# Side-chain changes in a minibinder against amylosucrase

The target is amylosucrase from Arthrobacter sp. ok362, possibly a single domain of the enzyme.

Target sequence: MVYAGLRRMISVRSATPEFAGTRLVWFATNNPGVLGYQRPGNGTLILALANFSDCLQEVPAVTLSGFAADAVDILTGTHLRLDAGLVLHAQQFLWLRVTPRP

Starting binder sequence: NERGKNIEPTPIEAQVLELLFELHDLVVIFGLSRRAFELVRDGAQKFRAIMYSDMSDEEADKKLKELLAEMQKVEPIVLAEVAEKIKEAEQ

Predicted structure:
């Protein structure tokens, strides 16, 4: 049970080309409870976001406007719309495959 | 002052950031203690304060090195709790 979460992270990371490189780019959320970074890829990138607080936090759509609206949470396979903004529950973290706008 | 912009971080900024995310992920995945959560949260708050400050790059670098050392002392505390969770699950 506890081990399954770790296995999923390892499996997803191994299968994700954006994590193969060593490049990391800061992503400023302007929300004091949420940190972010980007793993550039070829055409897409992984946006990692984490709510380091014990409160619900938001990342507004304008902060995400450099990306196309469609995104995928690669840990769950869930499709998301970035133009609605993001809500992160307490402690929640996300690995989103996103596409920079041309 | 380019800290806190969407740019490639310095090596020390990247080290602290990666360690914070790794420890946070472990706290979440293993459901670690309130203490482990607070140690990681406090580190993240310090990191953010440095990244959005108007301090000099030299002062920021010094503070980030101190924070890295602090978080490296937090890491074995977090890993010890992970080990306990794994041991409990094997019973």
């Amino acid at each position: 049970m506890v081990y399954a979460g770790l296995r999923r992270m390892i499996s997803v990371r191994s299968a994700t080309p954006e994590f193969a490189g060593t490049r990391l780019v800061w992503f400023a959320t302007n929300n004091p409870g949420v940190l972010g970074y980007q793993r550039p890829g070829n055409g897409t990138l992984i946006l990692a976001l984490a709510n380091f607080s014990d409160c619900l936090q938001e990342v507004p759509a304008v902060t995400l406007s450099g990306f196309a609206a469609d995104a995928v949470d690669i840990l769950t396979g869930t499709h998301l719309r970035l133009d609605a903004g993001l809500v992160l529950h307490a402690q929640q973290f996300l690995w989103l495959r996103v596409t920079p706008r041309p | 002052n380019e800290r806190g912009k969407n740019i490639e971080p310095t090596p020390i900024e990247a080290q602290v950031l990666e360690l914070l995310f790794e420890l946070h992920d472990l706290v979440v995945i293993f459901g670690l203690s309130r203490r482990a959560f607070e140690l990681v949260r406090d580190g993240a708050q310090k990191f953010r304060a440095i990244m959005y400050s108007d301090m000099s790059d030299e002062e920021a670098d010094k503070k980030l090195k101190e924070l890295l050392a602090e978080m490296q002392k937090v890491e074995p505390i977090v890993l010890a709790e992970v080990a306990e969770k794994i041991k409990e699950a094997e019973q």

All structures and effects of sequence changes described here are computed predictions, not measurements.

## 1. F21S, D25N and Y52G

The first parent is the starting binder. Its F21, in helix 1, packs against target L35, G36, Y37, A48, L49, A50 and F52. Its D25 lies against target M9 and F93, while Y52, in helix 2, only grazes the target.

Computationally, the binder carrying F21S, D25N and Y52G binds far less favorably than the parent. N25 keeps both neighbors and G52 makes no lasting contact, while S21 merely brushes target Y37. Removing the ring from such a broad nonpolar patch is probably the main cost.

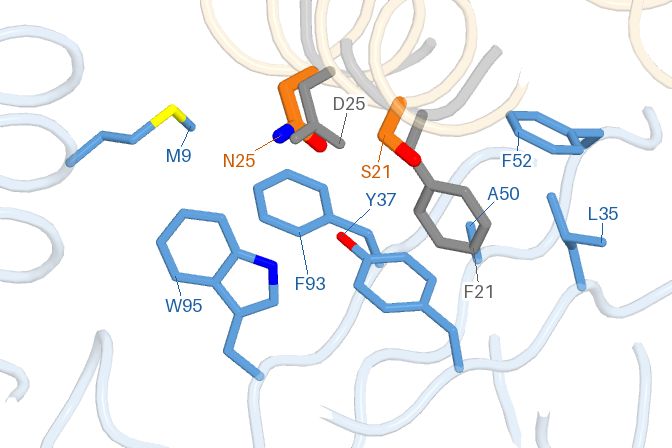
F21S and D25N near target M9, Y37, F52 and F93, with old side chains gray, new ones orange and target residues blue. Dashes in these pictures mark polar contacts in a single prediction; some don't hold up in repeat predictions, and the text doesn't count them.

## 2. E8L, L17S and V40H

Binder E8, in the N-terminal loop, skims target L24 and V25. L17, in helix 1, packs against target W26 and Y37, and V40, in helix 2, against target F52.

This mutant is predicted to bind far less avidly than the parent. It has no reliable placement on the target. Putting polar groups at two nonpolar contacts could explain this.

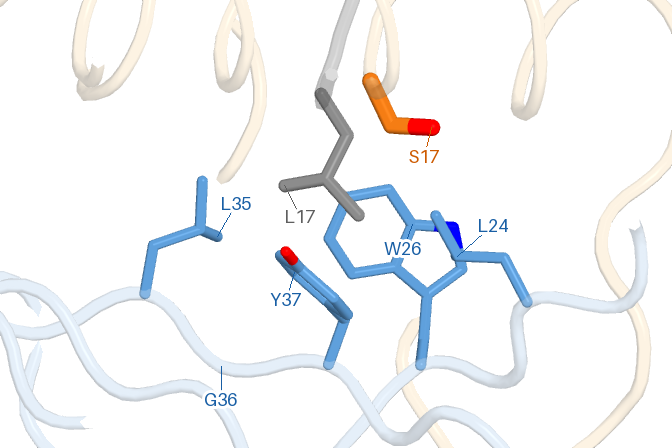
L17S beside target W26, L35 and Y37.

## 3. F21P, H24F and V40I

Binder F21 covers the target's strands, and V40 touches target F52. Binder H24 packs against target F52 and Q91 and hydrogen-bonds to the backbone of N51 and Q91.

In predicted binding, these changes make the binder far inferior to the parent. No dependable complex emerges. Proline may distort helix 1, and phenylalanine cannot replace histidine's hydrogen bonds.

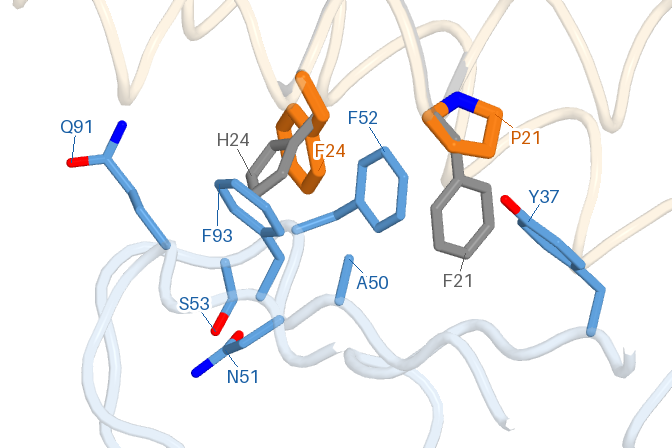
F21P and H24F near target Y37, N51, F52 and Q91, with the mutant laid onto the parent's pose.

## 4. F21Y and V40K

Both original binder residues touch target F52, and F21 also reaches across the neighboring strands.

The binder carrying both changes is computed to bind much less favorably than the parent. Its position on the target is uncertain. A hydroxyl and a charge may each be costly to bury in this nonpolar region.

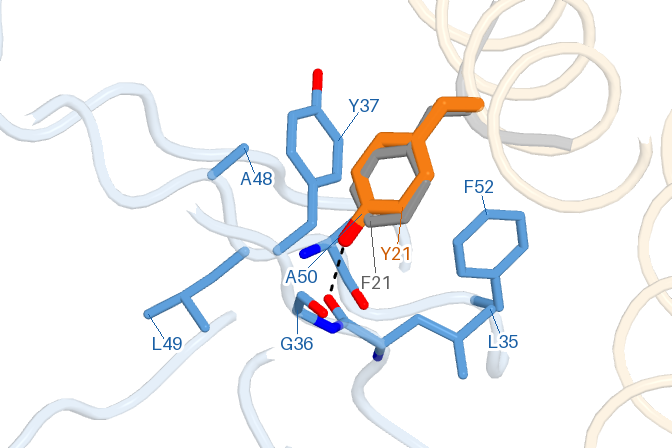
F21Y among target L35, Y37, A48, A50 and F52.

## 5. V40F and A44L

Binder V40 and A44, a turn apart in helix 2, both rest on target F52.

The double mutant is expected to bind far less avidly than the parent. Again no convincing pose appears. Both replacements are nonpolar but larger, which suggests crowding around the target's ring.

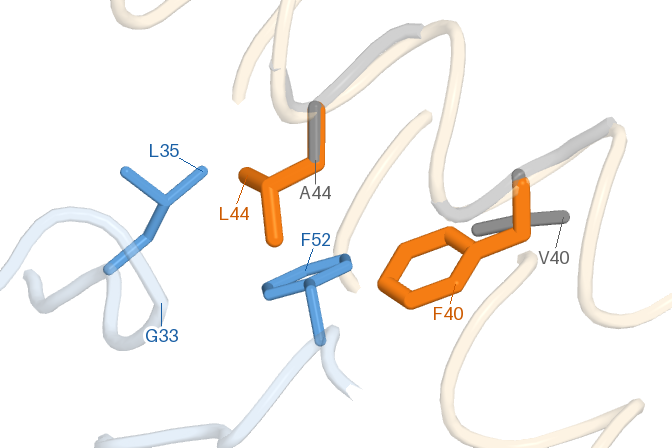
A44L and V40F near target G33, L35 and F52, with the mutant laid onto the parent's pose.

## 6. I29H and F37N

Binder I29, in helix 1, contacts target G5, L6, M9 and F93. Binder F37, in helix 2, covers target F52, S53, D54 and Q91.

The prediction makes this binder far inferior to the parent. H29 retains only target G5 and M9, N37 trades its packing for a hydrogen bond to target Q91, and binder H24 loses its bond to target N51. The new polar contacts, including a salt bridge from binder R41 to target D54, apparently cannot repay the lost packing.

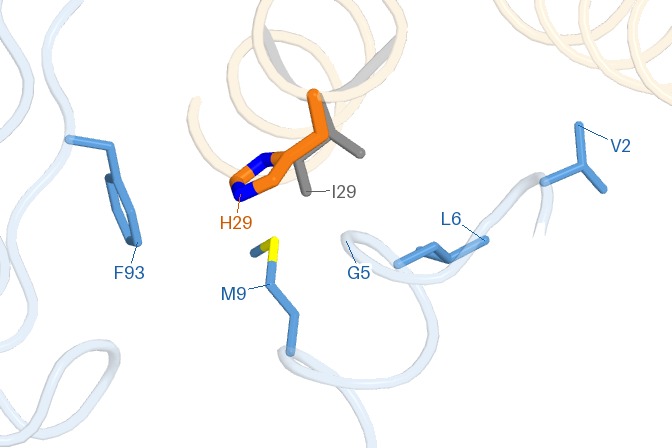
I29H beside target G5, L6, M9 and F93.

## 7. D25E and R48Y

Binder D25 sits against target M9 and F93, and R48, in helix 2, against target P32 and L35.

Computationally, this mutant binds more favorably than the parent, and it becomes the new parent. E25 keeps the same neighbors, while Y48 adds target N31. Binder F47 now reaches target L35, and binder Y52 gains packing and a hydrogen bond to the backbone of target N30. A ring may seat helix 2 better against this loop, although E25 could also contribute.

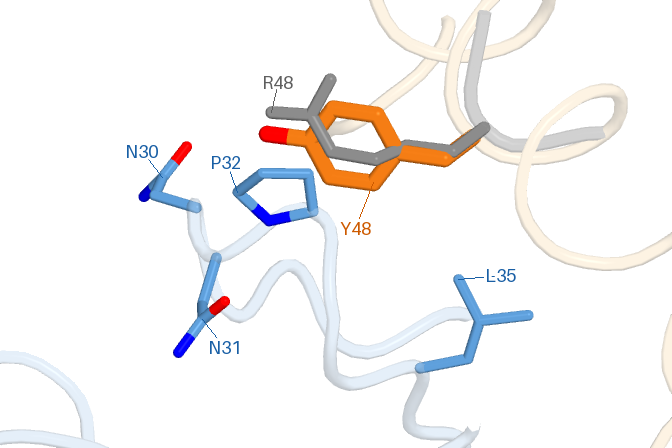
R48Y beside target N30, N31, P32 and L35.

## 8. H24M and V28M

Binder H24 hydrogen-bonds to the backbone of target N51 and Q91. One turn along, V28 packs against target Q91 and F93.

This variant is predicted to bind far less avidly than the parent. M28 adds target Q92, but M24 keeps only its packing on target F52. The missing hydrogen bonds are the likeliest cause, since backbone groups covered by a binder still need polar partners.

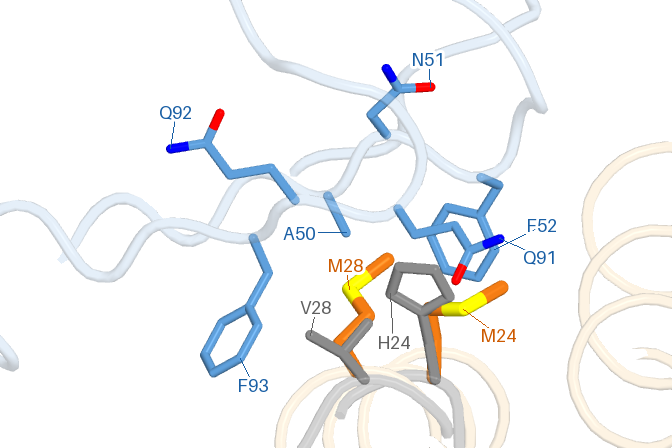
H24M and V28M near target N51, F52, Q91 and F93.

## 9. I7V, A14E and E90A

Binder I7 pairs with target W26 through a backbone hydrogen bond. A14, in helix 1, and E90, in helix 3, make no persistent target contact.

In modelled binding, these changes leave the binder on par with the parent, and they are not kept. V7 preserves the bond, as suits a main-chain interaction. E14 reaches target L24 without evident benefit, and A90 remains out of contact.

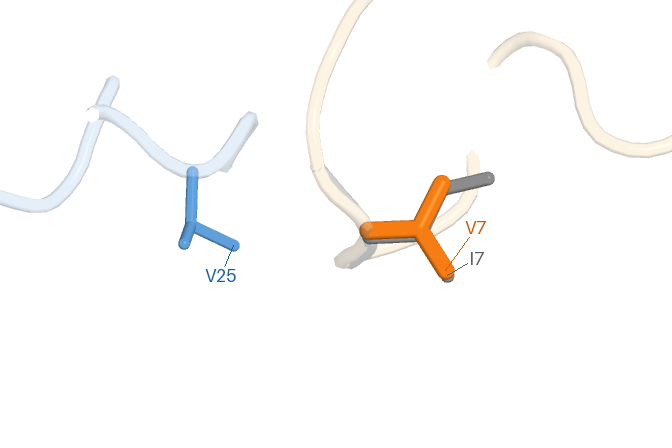
I7V beside target V25.

## 10. K5F and F30S

Binder K5, in the N-terminal loop, grazes target W26, while F30, in helix 1, packs against target Y3 and L6.

The binder carrying both changes is computed to bind comparably to the parent, which is retained. Both new side chains touch the target only lightly. Binder N6 loses its contacts with target F27 and A28, while helix 3 gains contacts with target V2 and L6. These peripheral losses and gains may cancel.

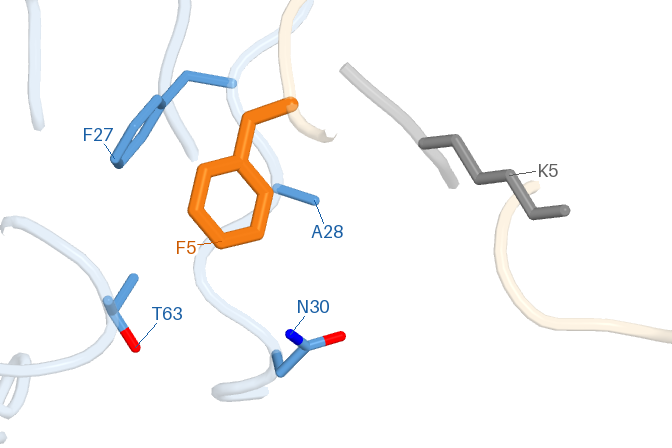
K5F near target F27, A28 and N30, with the parent laid onto the mutant's pose.

## 11. E8M, F47L and Y48F

Binder E8 forms a salt bridge with target R23. F47 packs against target W26 and L35, and Y48 against target N31, P32 and L35.

This variant is expected to bind about as well as the parent, and it is set aside. M8 gives up the salt bridge and L47 loses target L35, while F48 keeps all three neighbors. The ring at binder position 48 seems to do the packing without needing a hydroxyl.

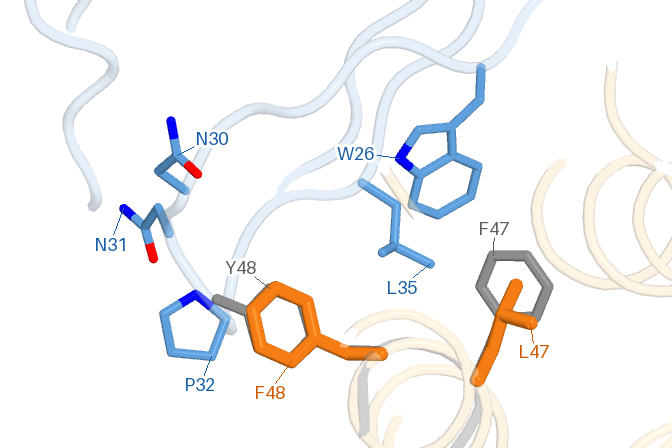
Y48F and F47L near target W26, N31, P32 and L35.

## 12. F21K and R34E

Binder F21 occupies the nonpolar patch on the target's strands, and R34, in helix 2, forms a salt bridge with target D54.

The predicted effect is a binder far inferior to the parent. It finds no well-defined pose. Lysine would bring charge into the patch and glutamate would face another acid, so either could be responsible.

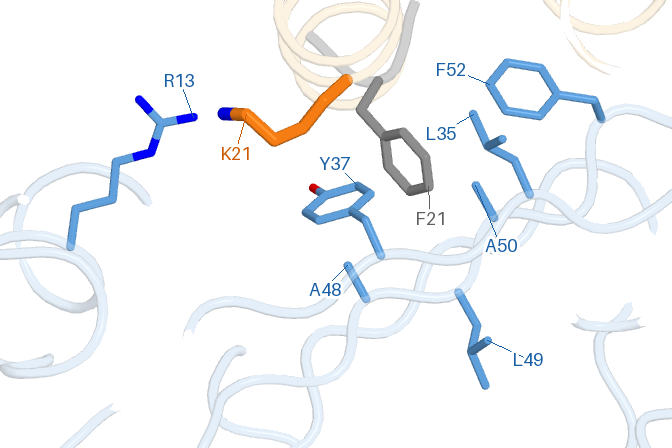
F21K among target L35, Y37, A48, A50 and F52.

## 13. N6H, V28F and Y52V

Binder N6 packs against target F27 and hydrogen-bonds to the backbone of A28. V28 touches target Q91 and F93. Binder Y52 packs against target W26 and N30 and bonds to the backbone of T29 and N30.

Computationally, this mutant binds comparably to the parent and does not replace it. H6 and V52 lose steady contact, and binder I7 loses its backbone bond, while F28 adds target Q92. Either the lost contacts matter little or the larger side chain offsets them.

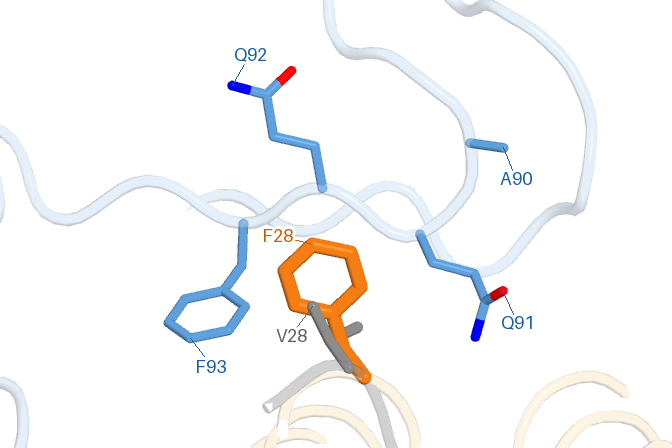
V28F beside target Q91, Q92 and F93.

## 14. V27P and F30P

In binder helix 1, V27 brushes target Q91 and F30 rests on target Y3 and L6.

The variant is predicted to bind much less avidly than the parent. Neither proline holds a target contact, binder E25 loses target M9, and binder I29 loses target L6 and F93. Since the mutant with F30S fares like the parent, helix distortion is a likelier cause than the missing ring.

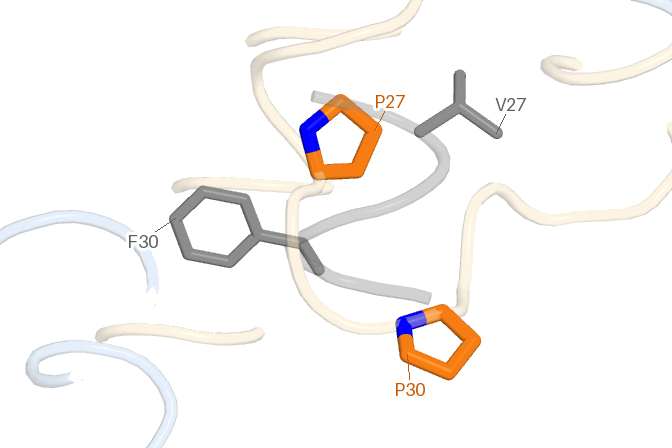
F30P and V27P, with the parent laid onto the mutant's pose and no target residue close enough to draw.

## 15. E18D and F21Y

Binder E18, in helix 1, packs against target L24 and forms a salt bridge with target R39. Binder F21 lies across the target's strands.

In predicted binding, the pair makes the binder far inferior to the parent. D18 keeps the salt bridge but loses target L24. Y21 retains most of the packing and adds hydrogen bonds to the backbone of target L35, A48 and A50. These contacts do not readily explain so large a drop, though the hydroxyl may be costly to bury despite its partners.

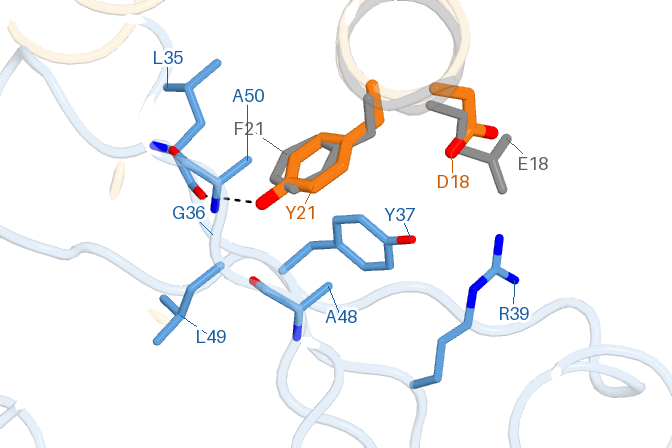
F21Y and E18D near target L35, Y37, R39, A48 and A50.

## 16. P9L, E22R and I29V

Binder P9, in the N-terminal loop, packs against target L24 and V25. E22, in helix 1, has no lasting target contact, and I29 touches target G5, L6, M9 and F93.

The binder carrying all three is computed to bind more favorably than the parent, and it takes the parent's place. L9 packs against target L24 and W26 and forms a backbone hydrogen bond with L24. R22 stays clear of the target, and V29 loses only M9. Leucine supplies the backbone NH that proline lacks, a plausible source of the gain, though no mutant isolates it.

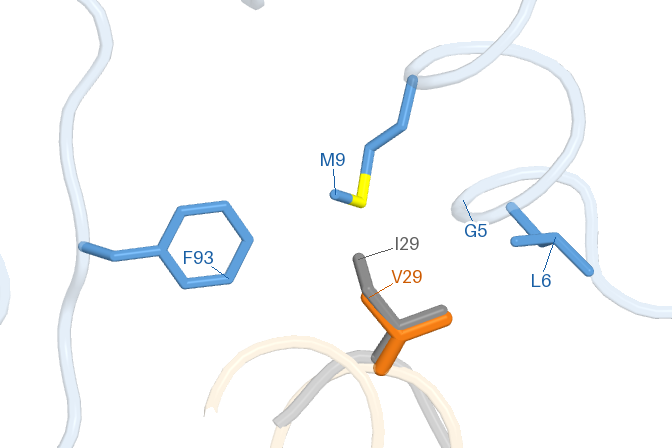
I29V beside target G5, L6, M9 and F93.

## 17. V28R, A44F and E90Q

Binder V28 contacts target Q91 and F93, A44 rests on target F52, and E90 makes no steady contact.

This variant is expected to bind less avidly than the parent, which stands. R28 keeps the same neighbors, Q90 stays out of contact, and F44 adds target G33 and L35. However, binder V29 loses target L6 and binder Y48 loses target N31. The ring may nudge the helices out of place, or the charge may suit target F93 poorly.

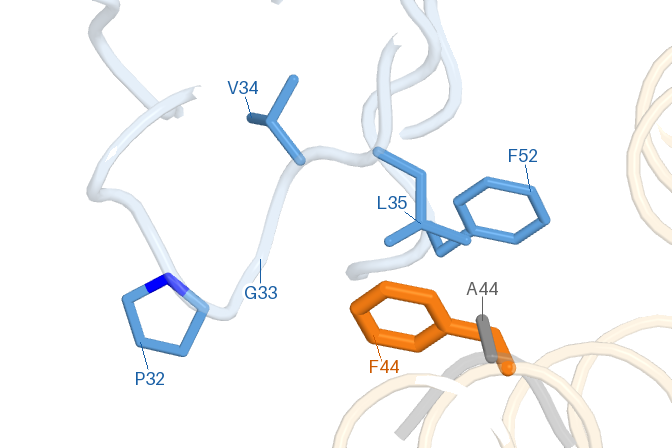
A44F near target G33, L35 and F52.

## What the predictions favor

The best design is mutant 16, which carries P9L, E22R, D25E, I29V and R48Y and is predicted to bind far better than the starting binder.

Final binder sequence: NERGKNIELTPIEAQVLELLFRLHELVVVFGLSRRAFELVRDGAQKFYAIMYSDMSDEEADKKLKELLAEMQKVEPIVLAEVAEKIKEAEQ

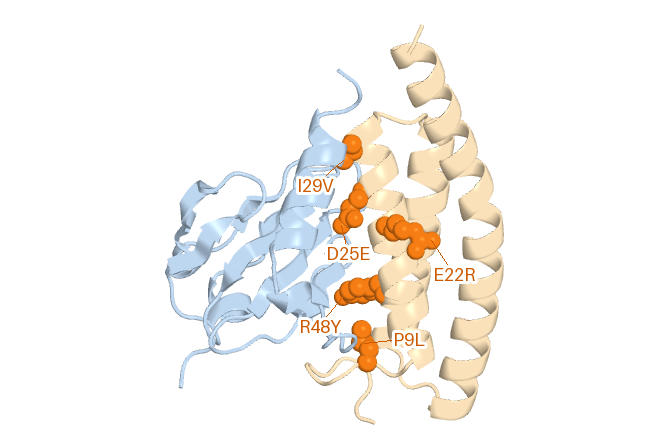
The final complex, with the target pale blue, the binder pale orange and side chains that differ from the start as orange spheres.

Every mutant combines changes, so preferences at single positions are inferences. The predictions favor a nonpolar core, with binder F21 on the target's strands, L17 against target W26 and Y37, and F37 and the small V40 and A44 around target F52. Binder H24 supplies hydrogen bonds to the target backbone, while E18 and R34 complement target R39 and D54.

Around this core, they favor an aromatic ring at binder position 48, a branched nonpolar residue at 29, and a residue at 9 that can donate a backbone hydrogen bond to target L24. Binder E25 also fits, hydrogen-bonding to target W95 in the final complex. The binder's N-terminal side chains and positions 28, 30, 47 and 52 appear more forgiving.

The predictions disfavor replacing binder F21, even with tyrosine, or removing the hydrogen bonds of H24. They also argue against polar groups at the nonpolar contacts, extra bulk at binder positions 40 and 44, and prolines at the contact positions of helix 1.